Q: How does an antibody grip a largely helical surface where acidic side chains, which are costly to pull out of water, lie among exposed hydrophobic ones? That is the problem at this site on a Fic family protein from Holdemanella.

The target is: MINPFKTTKPADVETELDALLEKFQNKGVLSFEDIVEFHVCFERIHPFGDGNGRTGRMILFKQCLQNSHIPFVLLDRDRAFYLRGLKEWDFERNYLIDTLLTQQDIYASVCEQFDIFKDFGQKELSKNKIVDKND

The starting antibody Fv is: VH: QVQLQQPGAELVQPGTSVRLSCKASGYTYRRSTIHWVKQRPGQGLEWIGEILVRGGYTNYNEKFKTKATLTVDKSSSTAYMQLSSLTSEDSAVYYCTRKNPRPPELDYWGQGTLVTVSA VL: DIQMTQSPASLSASVGETVTITCRASGNIESRLAWYQQKQGKSPQLLVYNADELADGVPSRFSGSESGTQYSLKINSLQPEDFGSYYCQHVDKNVYTFGSGTKLELK

Modelled complex:
Amino acid sequence: MINPFKTTKPADVETELDALLEKFQNKGVLSFEDIVEFHVCFERIHPFGDGNGRTGRMILFKQCLQNSHIPFVLLDRDRAFYLRGLKEWDFERNYLIDTLLTQQDIYASVCEQFDIFKDFGQKELSKNKIVDKND
Amino acid sequence: QVQLQQPGAELVQPGTSVRLSCKASGYTYRRSTIHWVKQRPGQGLEWIGEILVRGGYTNYNEKFKTKATLTVDKSSSTAYMQLSSLTSEDSAVYYCTRKNPRPPELDYWGQGTLVTVSA
Amino acid sequence: DIQMTQSPASLSASVGETVTITCRASGNIESRLAWYQQKQGKSPQLLVYNADELADGVPSRFSGSESGTQYSLKINSLQPEDFGSYYCQHVDKNVYTFGSGTKLELK
């Protein structure tokens, strides 16, 4: 288990988790930046003895779906950039955001390949992905 | 090779707005952040803000949050900064510069646009 | 909030001399400091990043160093093209801050 930052003391976990949940419950529709901020805060609180990384990334995936963002999974080859992005968050957050947007682009490409997003809205997302390929 | 092209000068009137351009070439535009920096005559460098080209996400120096608006046009590889409600305090050279998501830091700079606000 | 103090504000030196410019941080910035050179009438140019790593094409007479919260740019054996202004820059809490600058003038 790799943890690139200090985590919340066990005695403070419940209080900080409650504060985190309250902070975001009042925002309505979450931006991608909001979802990433939640993820960073969750990983810093580290509320479980094991599986915090996977749980945090599952929550991130679900929050993307709930807020109309393309979800993603973290590829093993990009894990070092992700962990560095978590470490850098207090200094420059765009390191992590850019890393996760790259994962999102990959996820969208995979979903288009397998025709998973056949519904009207998913076709529009696949169209936007193609426009970015010449970058 | 990497170039950020800016117009050389803009002469503008107080109370108006101006939109400064920064056209990028010679690298993969969508994988960078564009930063904007102000320099008044004879003074140092002041960071205005940044825009992450891939997602359009902006981050501003609080001092400039109501003065500057950053946007990008990915199809033309051009970043823009709009300065509003111009006063003589806005007369300066404005640079755009690239930041890679990894080191090095602000590695390529435009030539700067001299904005002169005169009555 | 971390504040940076750059010194000296100006410095006169002759070709061939060795000079040192400093930036002191009020707290830990974990080597997140860069150095820029700006010649009169020109854009800034990156010299050093991560406190001590030279940017591509920068002559080896330039070096950056870190001691605690003090960051230094050393220029060995000054050349005529080295005169101009020098700025440190750090990032913290998503705010990019430049030092006040050091003007290096030919004596």

A: In general, it pairs carboxylates with charges or hydrogen-bond donors and covers the greasy patches. All structures and outcomes here are a model's predictions, unverified by measurement. Numbering runs sequentially along each chain.

Q: Would light-chain Tyr96Gly hurt the binder's grip?

A: Yes, predicted binding is far weaker. This CDR-L3 tyrosine hydrogen-bonds to target Glu92. Glycine has neither hydroxyl nor ring, and the variant finds no reliable pose. The starting sequence remains the working design.

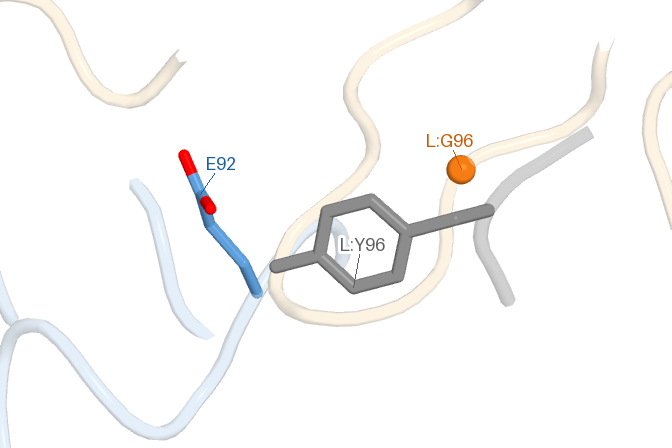
Light-chain Tyr96Gly is laid onto the earlier pose beside target Glu92, with the old side chain gray, the new orange and the target blue. The close-ups each come from a single predicted structure, whose polar contacts are dashed; only those that persist from model to model count as bonds in the text.

Q: Sort heavy-chain Tyr57Asn with Pro101Asn: stronger binder, weaker binder or no change?

A: No real change is predicted, so neither is kept. Both original residues only graze the target. Heavy-chain Asn57 hydrogen-bonds to target Glu33, and heavy-chain Asn101 to the backbone of target Tyr95. These bonds may only repay the cost of displacing water.

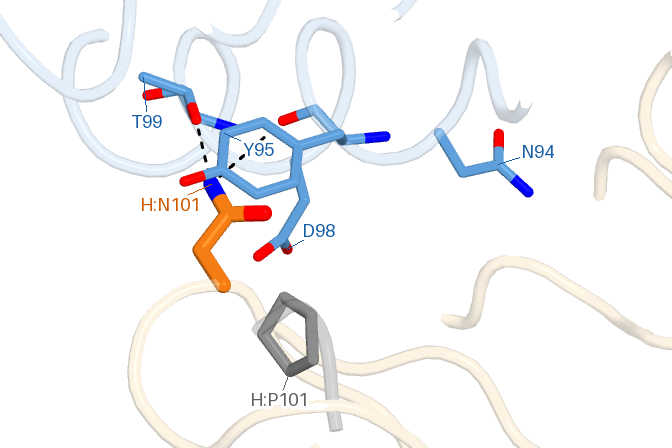
Heavy-chain Pro101Asn is shown with target Asn94, Tyr95 and Asp98.

Q: Does heavy-chain Lys99Glu make the binder stick better?

A: No, it should bind far worse. The CDR-H3 lysine forms a salt bridge with target Glu92. Reversing the charge probably turns attraction into repulsion, and no dependable pose emerges.

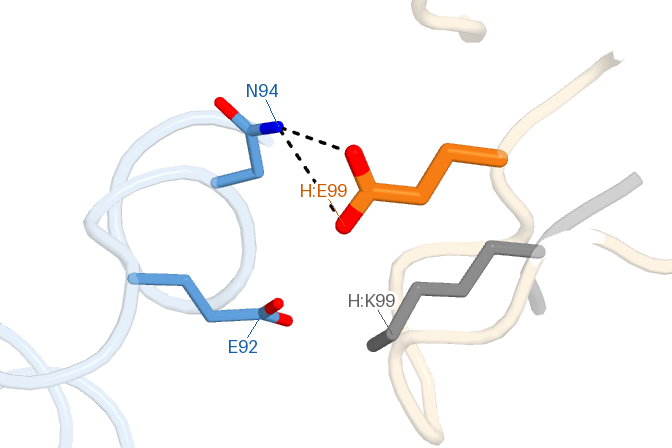
Heavy-chain Lys99Glu is shown with target Glu92 and Asn94.

Q: Would heavy-chain Arg30Lys weaken the grip?

A: No, binding should hold steady. The CDR-H1 arginine forms salt bridges with target Asp105 and Asp132, while lysine makes no lasting contact, so those bridges appear dispensable. The working design stays as it is.

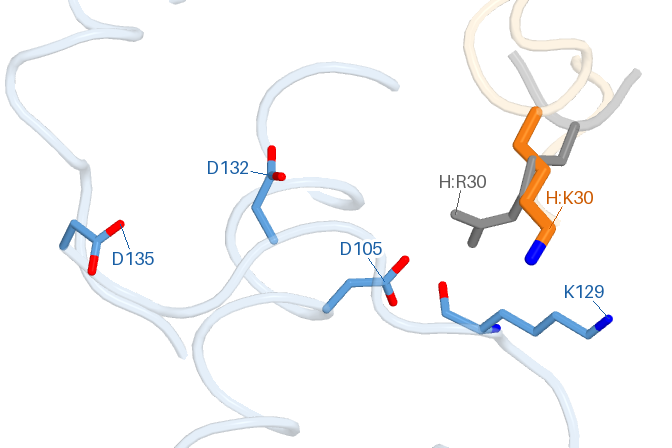
Heavy-chain Arg30Lys is shown with target Asp105, Asp132 and Asp135.

Q: Where does heavy-chain Pro101Leu belong: stronger, weaker or unchanged?

A: Stronger, by prediction, and it joins the working design. Proline in CDR-H3 only brushes target Tyr95 and Asp98, whereas leucine rests against Asp98. Since asparagine also reaches there, with no gain in its paired trial, nonpolar bulk may be what helps.

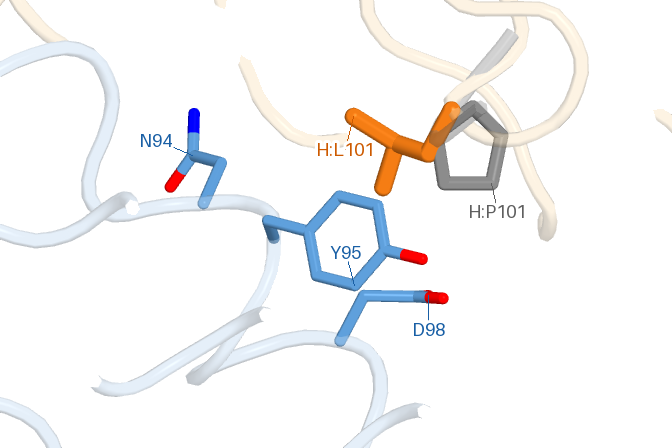
Heavy-chain Pro101Leu is shown with target Asn94, Tyr95 and Asp98.

Q: Does heavy-chain Glu50Tyr with light-chain Tyr96Asn improve binding?

A: No, modelled binding is far worse. The CDR-H2 glutamate hydrogen-bonds to target Asn94, and the light-chain tyrosine to target Glu92. With both replaced, the binder cannot be placed reliably, and the blame cannot be divided.

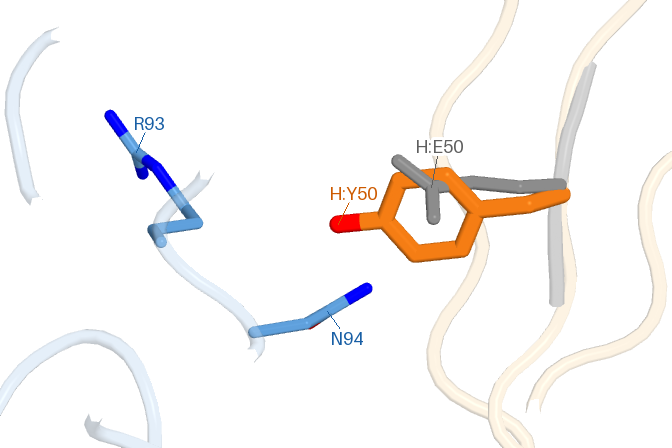
Heavy-chain Glu50Tyr is laid onto the earlier pose beside target Arg93 and Asn94.

Q: Would heavy-chain Arg30Thr with light-chain Lys93Asn hurt?

A: No, expected binding is about the same, and neither is kept. Threonine gives up the salt bridge to target Asp105. Light-chain Asn93 retains the backbone hydrogen bond to target Asp90 and adds one to Phe91, contacts that need no particular side chain.

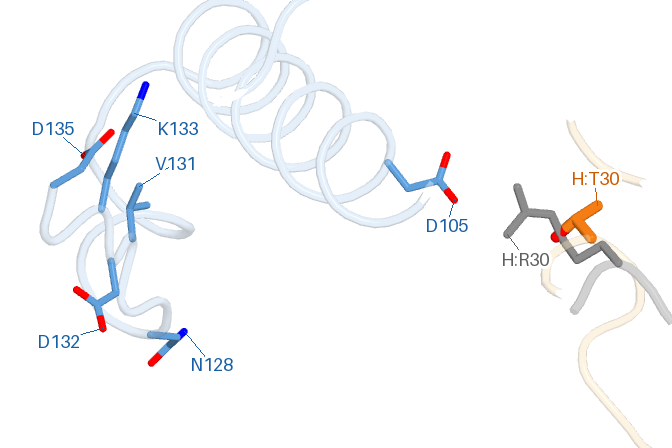
Heavy-chain Arg30Thr is shown with target Asp105, Asp132 and Asp135.

Q: Is light-chain Arg32Ile with Lys93Asn stronger, weaker or unchanged?

A: Far weaker in the prediction, with no trustworthy pose. The CDR-L1 arginine pairs with target Glu88 and lies against Phe91, and isoleucine cannot supply its charge. Light-chain Lys93Asn is tolerated in the previous trial, so losing the arginine is the likelier cause.

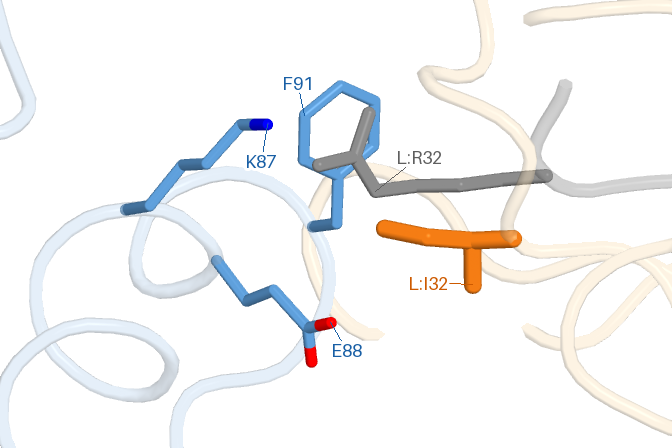
Light-chain Arg32Ile is shown with target Lys87, Glu88 and Phe91.

Q: Does heavy-chain Arg31Ser with light-chain Asp92Tyr make it stick better?

A: Yes, predicted binding improves, and both enter the working design. In CDR-H1, an arginine that skims target Thr102 becomes a serine that hydrogen-bonds to target Asp98. Light-chain position 92 still touches target Phe91, now with a ring that plausibly suits it better than a carboxylate. CDR-H2 also gains packing. Either substitution, or both, could be responsible.

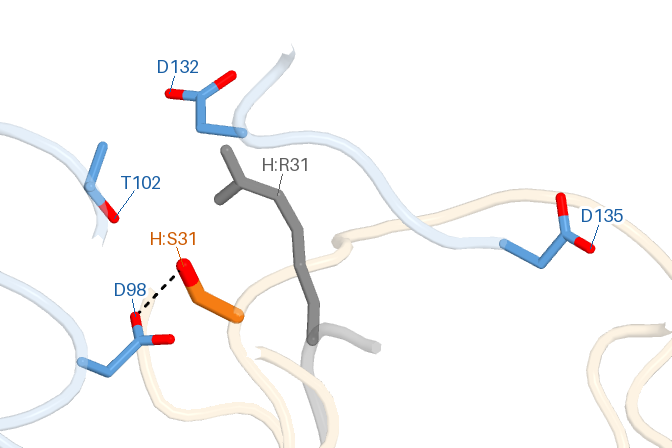
Heavy-chain Arg31Ser is shown with target Asp98 and Thr102.

Q: Would heavy-chain Tyr57Leu with light-chain Lys93Met loosen the grip?

A: Yes, binding is expected to weaken. The tyrosine covers target Phe32, Glu33 and Leu101, but leucine reaches only Glu33. Methionine preserves the backbone bond to target Asp90, while heavy-chain Ser31 loses its bond to target Asp98. Lost aromatic coverage is a plausible cause, though not isolated.

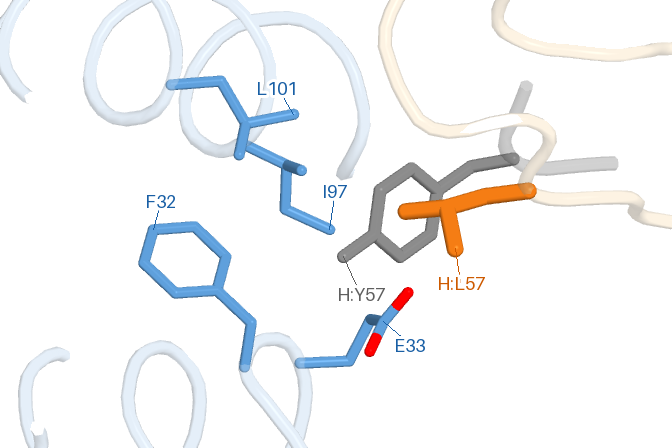
Heavy-chain Tyr57Leu is shown with target Phe32, Glu33, Ile97 and Leu101.

Q: Sort heavy-chain Ser31Asn with light-chain Asn94Gly: stronger, weaker or unchanged?

A: Far weaker, as modelled. Heavy-chain Asn31 fails to keep serine's bond to target Asp98. Light-chain Gly94 holds the backbone bond to target Phe91 but loses the hydrogen bond and packing at target Arg93. Glycine may also slacken the loop, and both substitutions could contribute.

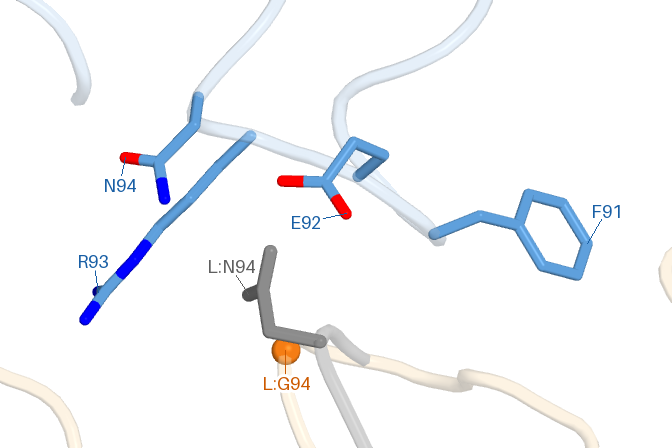
Light-chain Asn94Gly is shown with target Phe91, Glu92, Arg93 and Asn94.

Q: Does light-chain Tyr96Arg tighten binding?

A: No, predicted binding is worse. Arginine makes a salt bridge with target Glu92, replacing tyrosine's hydrogen bond and packing. Meanwhile heavy-chain Glu105 comes near that same acid, and heavy-chain Arg102 loses its bridge to target Asp78. The ring's fit seems to matter more than added charge.

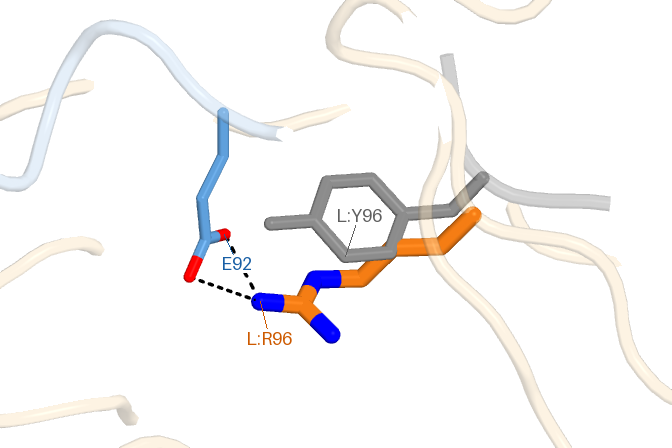
Light-chain Tyr96Arg is shown with target Glu92.

Q: Would heavy-chain Arg98Lys with light-chain Ile29Leu hurt?

A: Yes, computed binding falls sharply. Before and after, the heavy-chain position has no stable target contact and the light-chain one only grazes target Phe91. Yet the pose shifts, and the heavy chain loses contacts with target Asn94 and Asp78. One or both original residues may support loop shape.

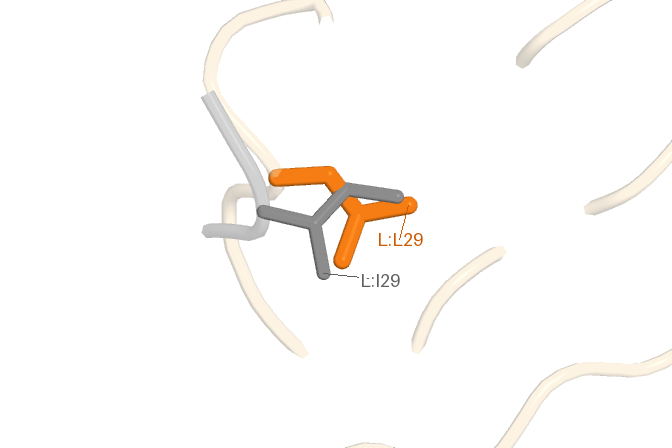
Light-chain Ile29Leu is shown with the old binder laid onto the new pose.

Q: Which bin takes heavy-chain Glu105Asp: stronger, weaker or unchanged?

A: Weaker, the model predicts. Neither acid holds a steady target contact, but heavy-chain Ser31, Leu101 and Arg102 lose contacts with target Asp98, Asn94 and Asp78, respectively. The shorter side chain may act indirectly by rearranging CDR-H3.

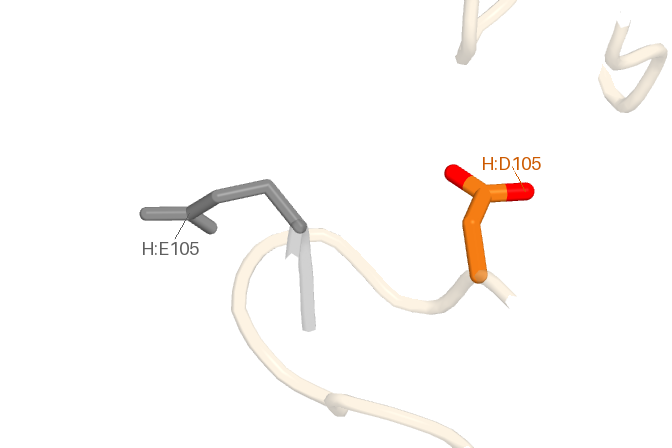
Heavy-chain Glu105Asp is shown with the old binder laid onto the new pose.

Q: Does heavy-chain Pro103Asp with Asp107Tyr help it stick?

A: Yes, binding should improve, and both join the working design. Neither CDR-H3 position steadily touches the target before or after, so the contacts do not explain the gain.

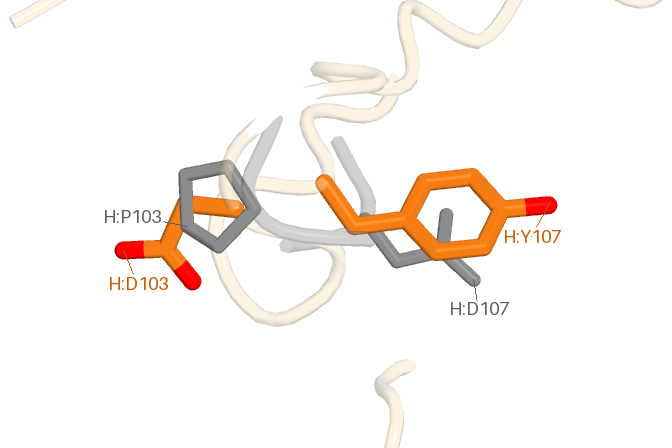
Heavy-chain Pro103Asp and Asp107Tyr are shown, with no target residue close enough to draw.

Q: Which design comes out best overall?

A: The one with heavy-chain Arg31Ser, Pro101Leu, Pro103Asp and Asp107Tyr, plus light-chain Asp92Tyr. It is predicted to bind far better than the start, with a confidently modelled interface.

Its sequence is: VH: QVQLQQPGAELVQPGTSVRLSCKASGYTYRSSTIHWVKQRPGQGLEWIGEILVRGGYTNYNEKFKTKATLTVDKSSSTAYMQLSSLTSEDSAVYYCTRKNLRDPELYYWGQGTLVTVSA VL: DIQMTQSPASLSASVGETVTITCRASGNIESRLAWYQQKQGKSPQLLVYNADELADGVPSRFSGSESGTQYSLKINSLQPEDFGSYYCQHVYKNVYTFGSGTKLELK

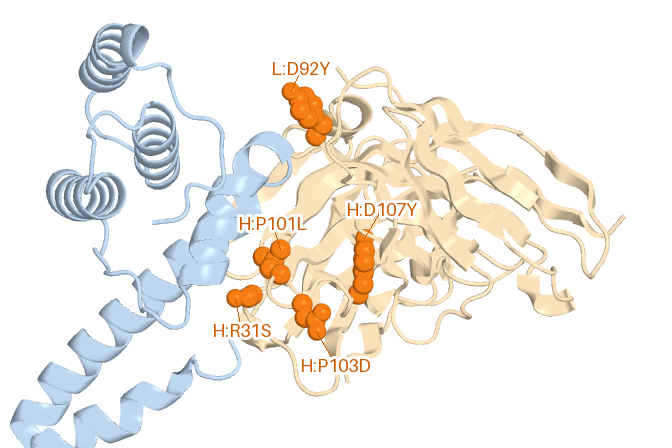
The whole final complex shows the target in pale blue and the binder in pale orange, with side chains changed from the start as orange spheres.

Q: What does this target want from a binder?

A: The predictions favor a close fit around target Glu88 through Asn94. Target Glu92 takes a positive charge from heavy-chain Lys99 and a hydroxyl and ring from light-chain Tyr96. Light-chain Arg32 pairs with target Glu88 and joins light-chain Tyr92 against target Phe91. Hydrogen-bonding side chains at heavy-chain Glu50 and light-chain Asn94 also seem worth keeping.

Along the adjoining target helix, the predictions favor nonpolar heavy-chain Leu101, small polar Ser31 and aromatic Tyr57, though the last two are judged only from paired substitutions. Heavy-chain position 30 appears tolerant.

They disfavor an acid facing target Glu92 and the removal of side chains that hold this patch. An extra salt bridge need not help, and even conservative substitutions with little direct contact can weaken predicted binding.